Designing a small protein to bind an ACT domain

The site on this ACT domain-containing protein from Pseudonocardiaceae posed a problem in two kinds of chemistry. The edge of a β-strand offered backbone groups that need precisely aligned hydrogen-bond partners, while the neighbouring helix and strand presented nonpolar side chains bordered by acidic ones. A binder had to accommodate both at once.

Target sequence: MSITAFQVPAPRSSMLVRRRIATYFVGGVEQIPGLLEALGCLVHDLSVDVRDGVRESTMTCAVLIDAAEVEPLLNRLRDLTSVVSAELV

Starting binder, 68 residues: QNEEEREQLYYLIFAQQLLALKKSGSHIHFRFSEETREEVKEQGYRLLAEEEGEEAAEEFLEILEEAQ

In silico complex, binder last:
């Protein structure tokens, strides 16, 4: 095991932020695996409301994430074909 | 047939993700129609039991019930 693989930076808890993200998507349960994979971070609270094609479905989550990674995360979500929008709330 | 296999893969992956979320201590909530919830329960259990055993599949059902 390499010390550099563990990354002993000076991690400061003050660099982590808690954000709520609402992701609106088209489709049903089949879309959830891709959404969760795109999140790729520690999720404290996750709610998914699936409308099965009648209306947009919604994924709301609270994440604890590096402030610098917030915009990349939003863009990863927005890049999914099924996603209409992803926004901080 | 190929569509059915793809659909089954989604149910298996979802069930595996649910186990992982619970292990990480996340609070989770999934709102489905009653029809969708029953299908997710049935297919997720069957596929997960086959892939990882009945104990994992029973845990998945408990987590899904808690998440409604």
């Amino acid at each position: 095991m390499s010390i550099t693989a563990f990354q002993v930076p000076a991690p400061r808890s003050s660099m982590l932020v808690r954000r709520r993200i609402a992701t609106y998507f088209v489709g049903g349960v089949e879309q959830i695996p891709g959404l969760l994979e795109a999140l790729g971070c520690l999720v404290h609270d996750l709610s998914v409301d699936v409308r099965d094609g009648v209306r947009e479905s919604t994924m709301t989550c609270a994440v604890l994430i590096d402030a610098a990674e917030v915009e990349p995360l939003l863009n990863r979500l927005r890049d999914l074909t099924s996603v209409v929008s992803a926004e901080l709330v | 047939q190929n569509e059915e296999e793809r659909e089954q893969l989604y149910y298996l992956i979802f069930a595996q993700q649910l186990l992982a979320l619970k292990k990480s201590g996340s609070h989770i909530h999934f709102r489905f129609s009653e029809e969708t919830r029953e299908e997710v329960k049935e297919q997720g259990y069957r596929l997960l039991a086959e892939e990882e055993g009945e104990e994992a599949a029973e845990e998945f059902l408990e987590i899904l019930e808690e998440a409604q």

All structures and binding effects described here were computed rather than measured, and could be mistaken.

In the starting model, binder residues His27, His29 and Arg31 paired through their backbones with the target strand from His44 to Val50. The binder's first helix lay against target Val29, Glu30, Ile32, Pro33 and Leu36, and its second helix reached target Val29 and Asp52. Each round made substitutions in the reference, meaning the best binder so far, and compared the variant with it.

Round 1. The L18M variant was predicted to bind about as well as the reference. Leu18, in the binder's first helix, had made no lasting contact, and the more flexible methionine only grazed target Leu36, which suggested a peripheral position. Binder Ile28 also lost its contact with target Leu46, at no evident cost. The starting design remained the reference.

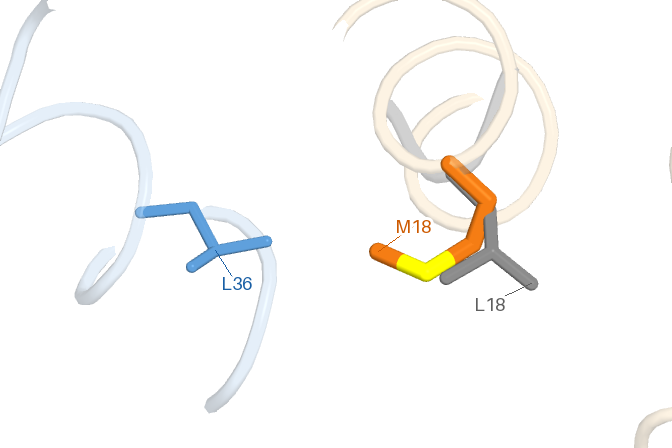
The L18M substitution near target Leu36, with the old side chain in gray, the new one in orange and the target in blue. Dashes in these pictures mark polar contacts in a single prediction; the text counts only contacts that most of the models share.

Round 2. Given Y10E+Y11R+H27P, the model expected diminished binding. The binder's first-helix tyrosines had rested against target Glu30 and Val29, which their charged replacements merely brushed. In the binder strand, Pro27 kept the backbone hydrogen bond to target Leu46 but lost that to His44, as fits a residue with no amide hydrogen to donate. Binder Ser26 switched its hydrogen bond from the backbone of target Val43 to that of Asp45. Any of the substitutions could have contributed, and none was kept.

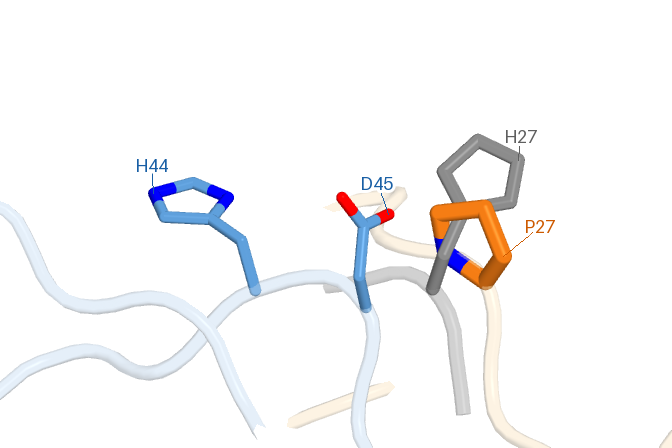
The H27P substitution beside target His44 and Asp45.

Round 3. Predicted engagement of the target waned sharply with Q17W, which was discarded. Gln17, in the binder's first helix, had lain against target Pro33 and Leu36 while hydrogen bonding to the Pro33 backbone. Tryptophan retained only the Leu36 contact, and binder Phe30 came away from target Ile32. A slim side chain with a polar tip apparently suited this spot better than a bulky ring.

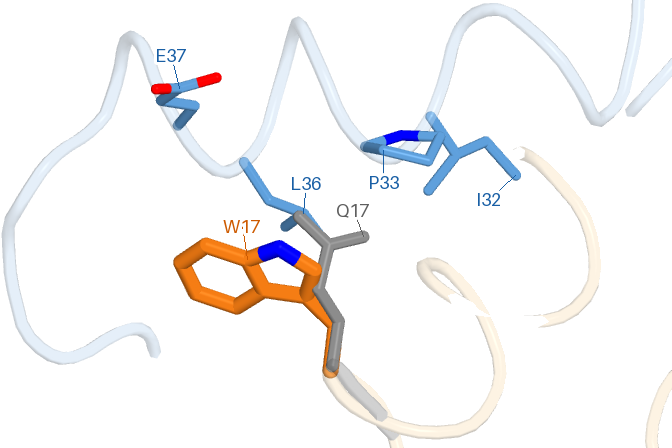
The Q17W substitution among target Ile32, Pro33, Leu36 and Glu37.

Round 4. When S26V+H27P+V40A was introduced, the computed verdict was severe impairment. In the binder loop, Val26 exchanged serine's hydrogen bond to the target Val43 backbone for nonpolar contact with that residue. Pro27 again lacked the bond to target His44, and Ala40, in the binder's second helix, no longer reached target Val29. Binder Phe14 gained contact with Val29, but the set was dropped, with no way to apportion the loss.

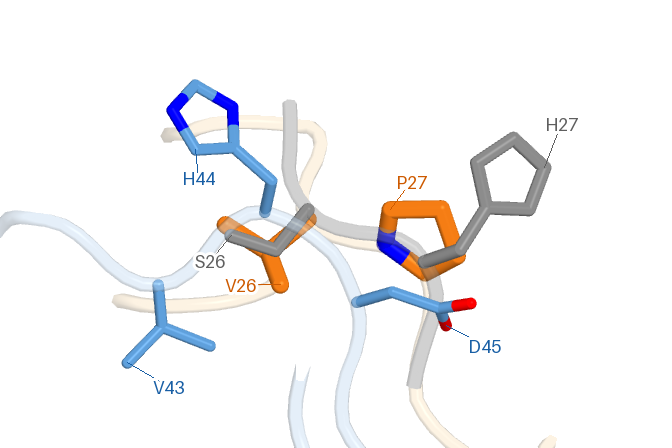
The H27P and S26V substitutions alongside target Val43, His44 and Asp45.

Round 5. Relative to the reference, L21V+F30Y+S33I greatly weakened the predicted association and was rejected. The variant could not be placed reliably on the target, so its contacts were unknown. In the reference, binder Leu21 had skimmed target Leu36 and Leu46, Phe30 had sat against target Ile32 and Val48, and Ser33 had hydrogen bonded to target Asp52. Shortening the first, adding a hydroxyl to the second and removing one from the third were all plausible liabilities.

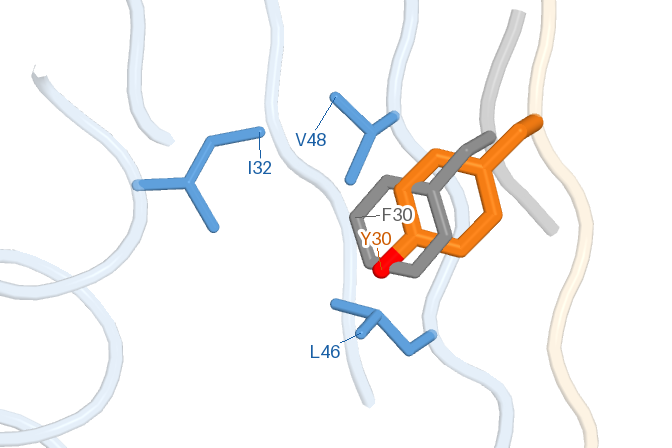
The F30Y substitution near target Ile32, Leu46 and Val48.

Round 6. The F30E variant was predicted to bind worse and was not kept. Phe30 had projected from the binder strand onto target Ile32 and Val48, whereas glutamate made only glancing contact with Val48. A carboxylate is costly to remove from water and probably made a poor partner for this greasy patch. Elsewhere, binder Phe14 and Leu21 settled against target Val29 and Val43 respectively, but binder Arg31 came close to the similarly charged target Arg51.

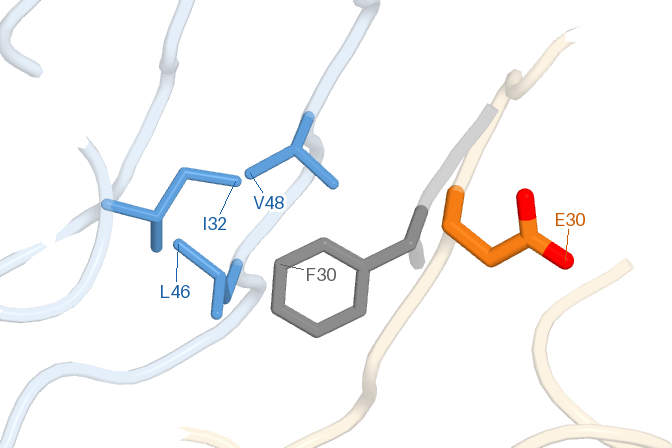
The F30E substitution facing target Ile32, Leu46 and Val48.

Round 7. Given R31K, the model expected essentially unaltered binding. Like arginine, lysine in the binder strand formed backbone hydrogen bonds with target Val48 and Val50 and lay against Asp49. Either long, positively charged side chain seemed acceptable beside that acid. With no clear gain, the reference kept Arg31.

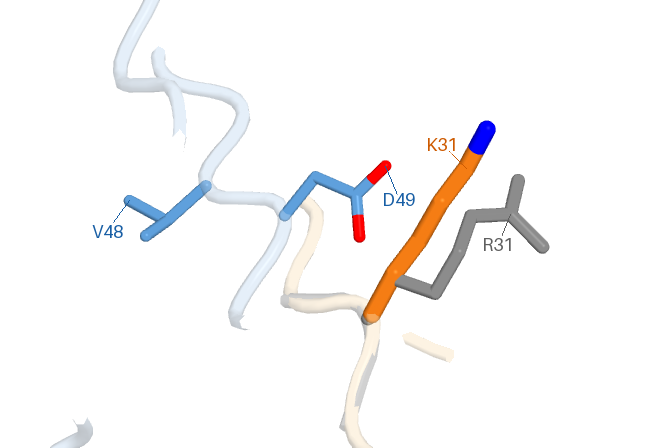
The R31K substitution next to target Val48 and Asp49.

Round 8. Predicted engagement fell steeply with H29T+F30W+V40W, and the set was discarded. No trustworthy arrangement of the complex emerged. Binder His29 had paired with target Leu46 and Val48 and rested on Ser47, while binder Phe30 and Val40 had covered nonpolar target surface. The tryptophans may have been too large for those spaces, though their effects could not be separated from that of the threonine.

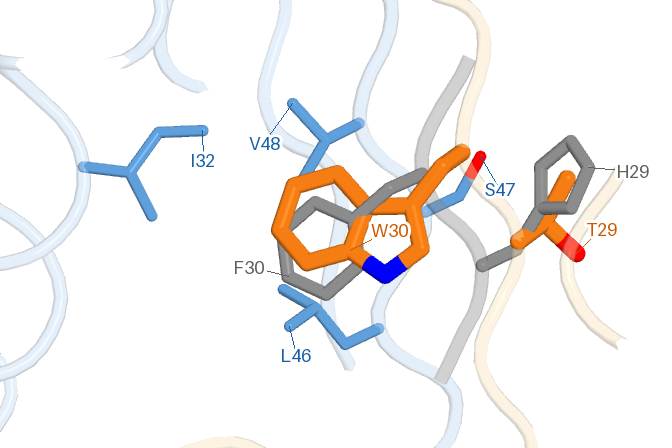
The H29T and F30W substitutions near target Ile32, Leu46, Ser47 and Val48.

Round 9. With R31D, the computed verdict was a large impairment. The backbone hydrogen bonds to target Val48 and Val50 survived, but the binder now placed a negative charge close to target Asp49. Since lysine had been tolerated here, repulsion between the carboxylates was a likely cause, even with the strands still paired. Arg31 stayed.

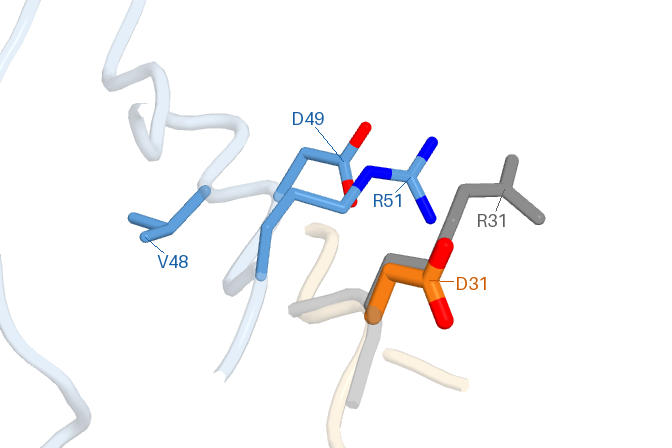
The R31D substitution with target Val48, Asp49 and Arg51.

Round 10. Compared with the reference, L21I markedly weakened the predicted association. Leu21, in the binder's first helix, had lightly contacted target Leu36 and Leu46, and isoleucine was just as lightly engaged with Val43 and Leu46. Binder Phe30 traded target Ile32 for Leu46. Branching nearer the backbone may have disturbed the helix or its neighbours, but these modest shifts did not fully explain so large an effect. Leucine was retained.

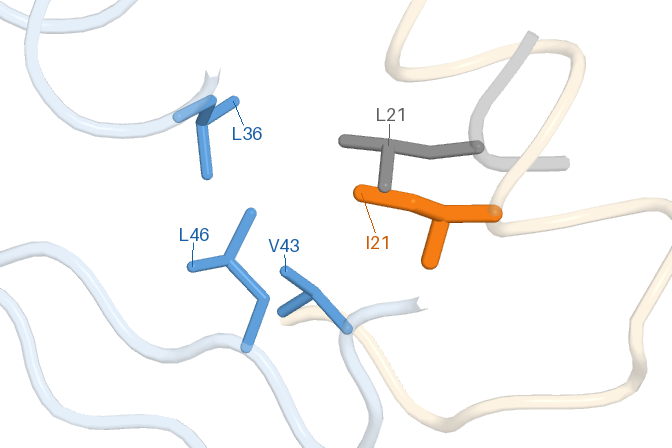
The L21I substitution near target Leu36, Val43 and Leu46.

Round 11. The Y10H+F30R+F32W variant was predicted to bind far worse, and the model could not settle on where it sat. Binder Tyr10 had contacted target Glu30, and Phe32, in the loop after the binder strand, had nestled among target Val29, Ile32 and Val50. Arg30 put a charge where the binder had faced nonpolar surface, and Trp32 demanded more room. Neither could be singled out from the other or from His10, and the reference stood.

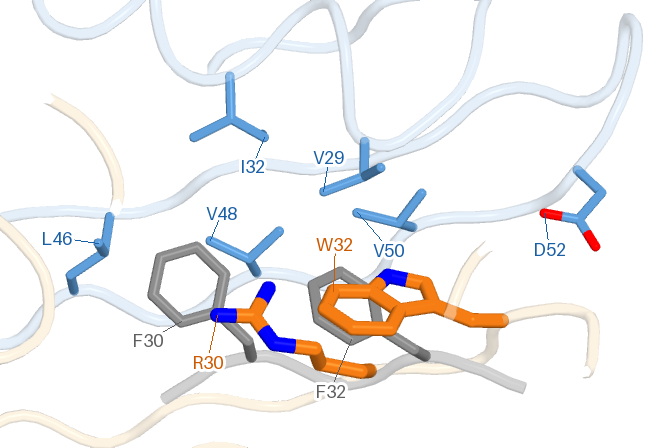
The F32W and F30R substitutions with target Val29, Ile32, Leu46, Val48, Val50 and Asp52.

Round 12. Given Y10F+Y11M+H29W, the model expected greatly diminished binding. Binder Trp29 preserved histidine's strand pairing and its contact with target Ser47. However, binder Phe10 only brushed target Glu30 and Pro33, Met11 lost tyrosine's hold on target Val29, and Thr36 lost its hydrogen bond to target Asp52. A loosened first helix was one possible explanation, although the tryptophan was not thereby cleared. None was carried forward.

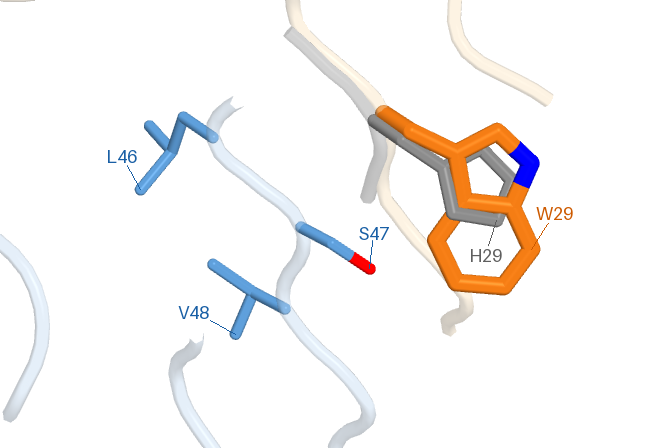
The H29W substitution beside target Leu46, Ser47 and Val48.

Round 13. Predicted engagement dropped heavily with I13V+I28S+F32I, which was set aside. Binder Val13 still met target Pro33, and Ser28 still met target Leu46. Binder Ile32 kept target Val29 and Val50 but no longer reached the target's own Ile32, while binder Val40 lost target Val29. Every replacement was smaller than the original, so together they probably buried less nonpolar surface.

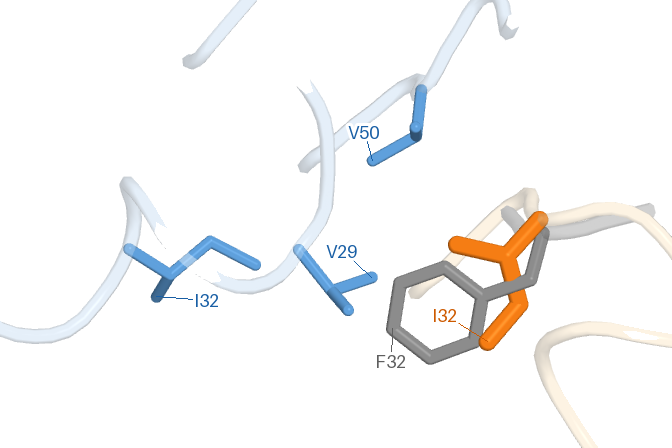
The F32I substitution among target Val29, Ile32 and Val50.

Round 14. On introducing F30Q+R31K+V40A, the computed verdict was again severe impairment, with no dependable placement of the binder. R31K alone had been neutral, so suspicion fell on the other substitutions. These replaced the binder ring facing target Ile32 and Val48 with a polar amide and trimmed a side chain that had reached target Val29. The reference was unchanged.

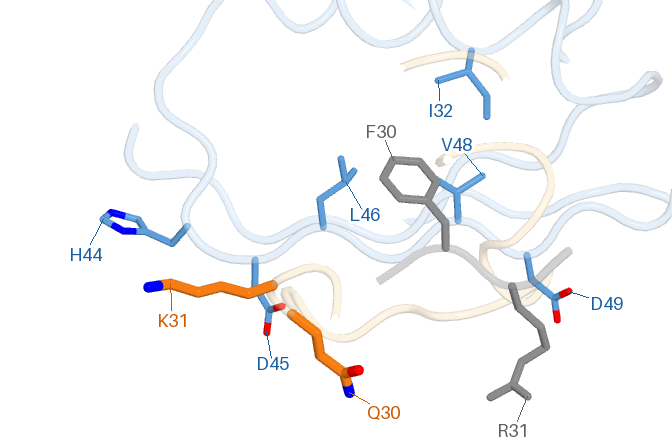
The F30Q and R31K substitutions, with the variant laid onto the reference's pose, near target Ile32, His44, Asp45, Leu46, Val48 and Asp49.

Round 15. Relative to the reference, Y10P strengthened the predicted association. Proline lay against target Glu30 just as tyrosine had, so the contacts did not explain the gain. Its compact, rigid ring may have fitted this part of the binder's first helix well, although proline usually disrupts helices beyond their first turn. The Y10P variant became the reference.

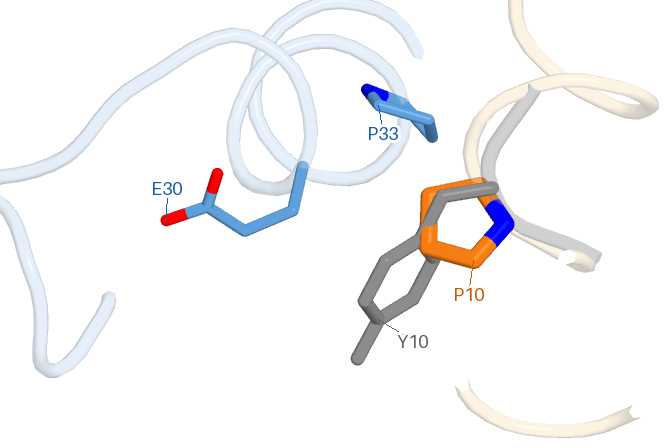
The Y10P substitution near target Glu30 and Pro33.

Round 16. The Q17H+R31E+V40T variant was predicted to bind far worse than the new reference. Binder His17 stayed against target Pro33 and Leu36 but exchanged the hydrogen bond to the Pro33 backbone for one to target Glu37. Binder Glu31 maintained strand pairing while setting an acid beside target Asp49, and Thr40 scarcely reached target Val29. Binder Phe30 also lost target Ile32. The changes at binder positions 17 and 31 echoed rounds 3 and 9, though neither was isolated here, and the set was dropped.

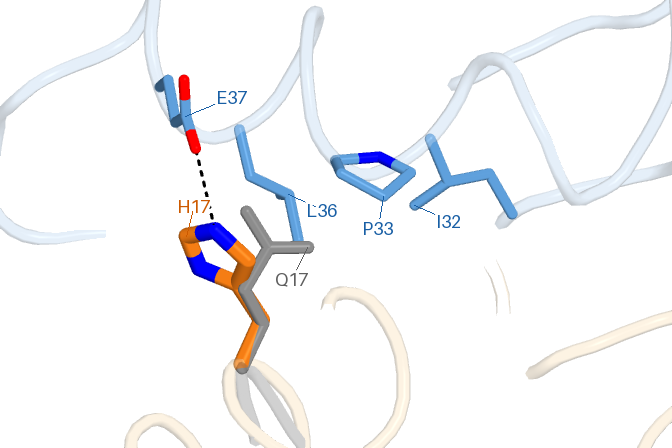
The Q17H substitution with target Ile32, Pro33, Leu36 and Glu37.

Round 17. Given S24R+S26V+Q43R, the model expected improved binding. Ser24, in the binder's first helix, had made no lasting contact, whereas arginine lay along target Cys41 and hydrogen bonded to the backbones of Cys41 and Val43. Binder Val26 gave up serine's hydrogen bond to target Val43 and rested against Val43 and His44. Position 43, in the binder's second helix, had no persistent target contact before or after. Arginine's reach plausibly extended the interface, but the gain belonged to the set, which became the reference.

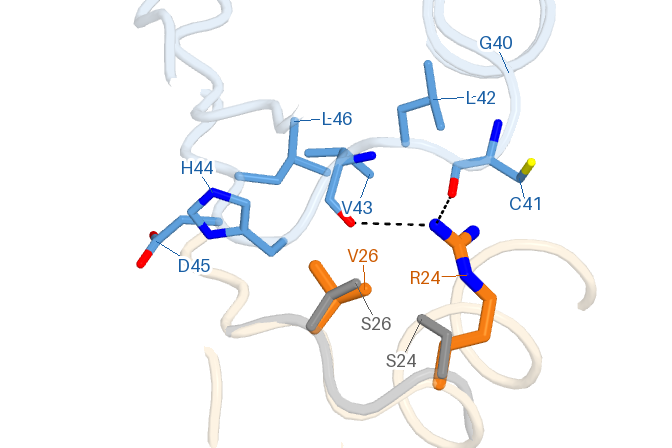
The S26V and S24R substitutions along the target segment from Gly40 to Leu46.

That variant was the best overall. It carried Y10P+S24R+S26V+Q43R and was predicted to bind far better than the starting design, with a confidently modelled interface.

Final binder: QNEEEREQLPYLIFAQQLLALKKRGVHIHFRFSEETREEVKERGYRLLAEEEGEEAAEEFLEILEEAQ

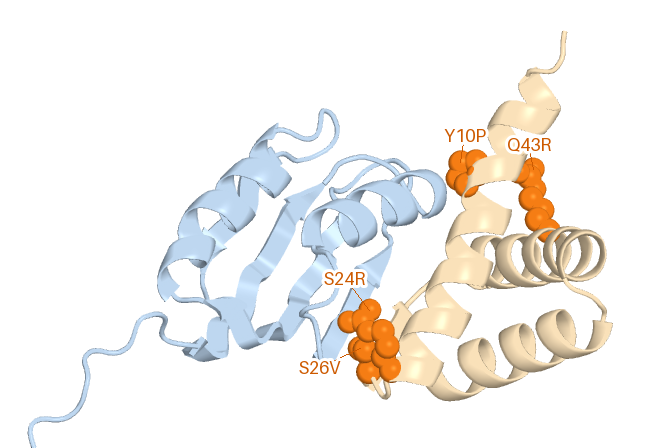
The final complex, with the target in pale blue, the binder in pale orange and the side chains that differ from the start as orange spheres.

The predictions favored a binder that paired with the target strand through positions 27, 29 and 31 and covered the adjacent nonpolar surface. That cover came from binder Phe30 against target Ile32 and Val48, Phe32 against Val29 and Val50, and Ile28 against Leu46, supported by binder Tyr11, Ile13, Phe14 and Val40 on the target helix. Single substitutions favored glutamine at binder position 17 for the target Pro33 backbone, leucine at 21, arginine or lysine at 31 beside target Asp49, and proline at 10. Arg24 and Val26, along target Cys41 to His44, were favored as part of a set with binder Arg43.

The clearest things to avoid in the binder, by these predictions, were an acid at position 30 or 31, tryptophan at 17 and isoleucine at 21. Evidence from combined substitutions also counselled against proline at 27, replacing the tyrosine at 11, and changing the size or polarity of the side chains at 30, 32 and 40.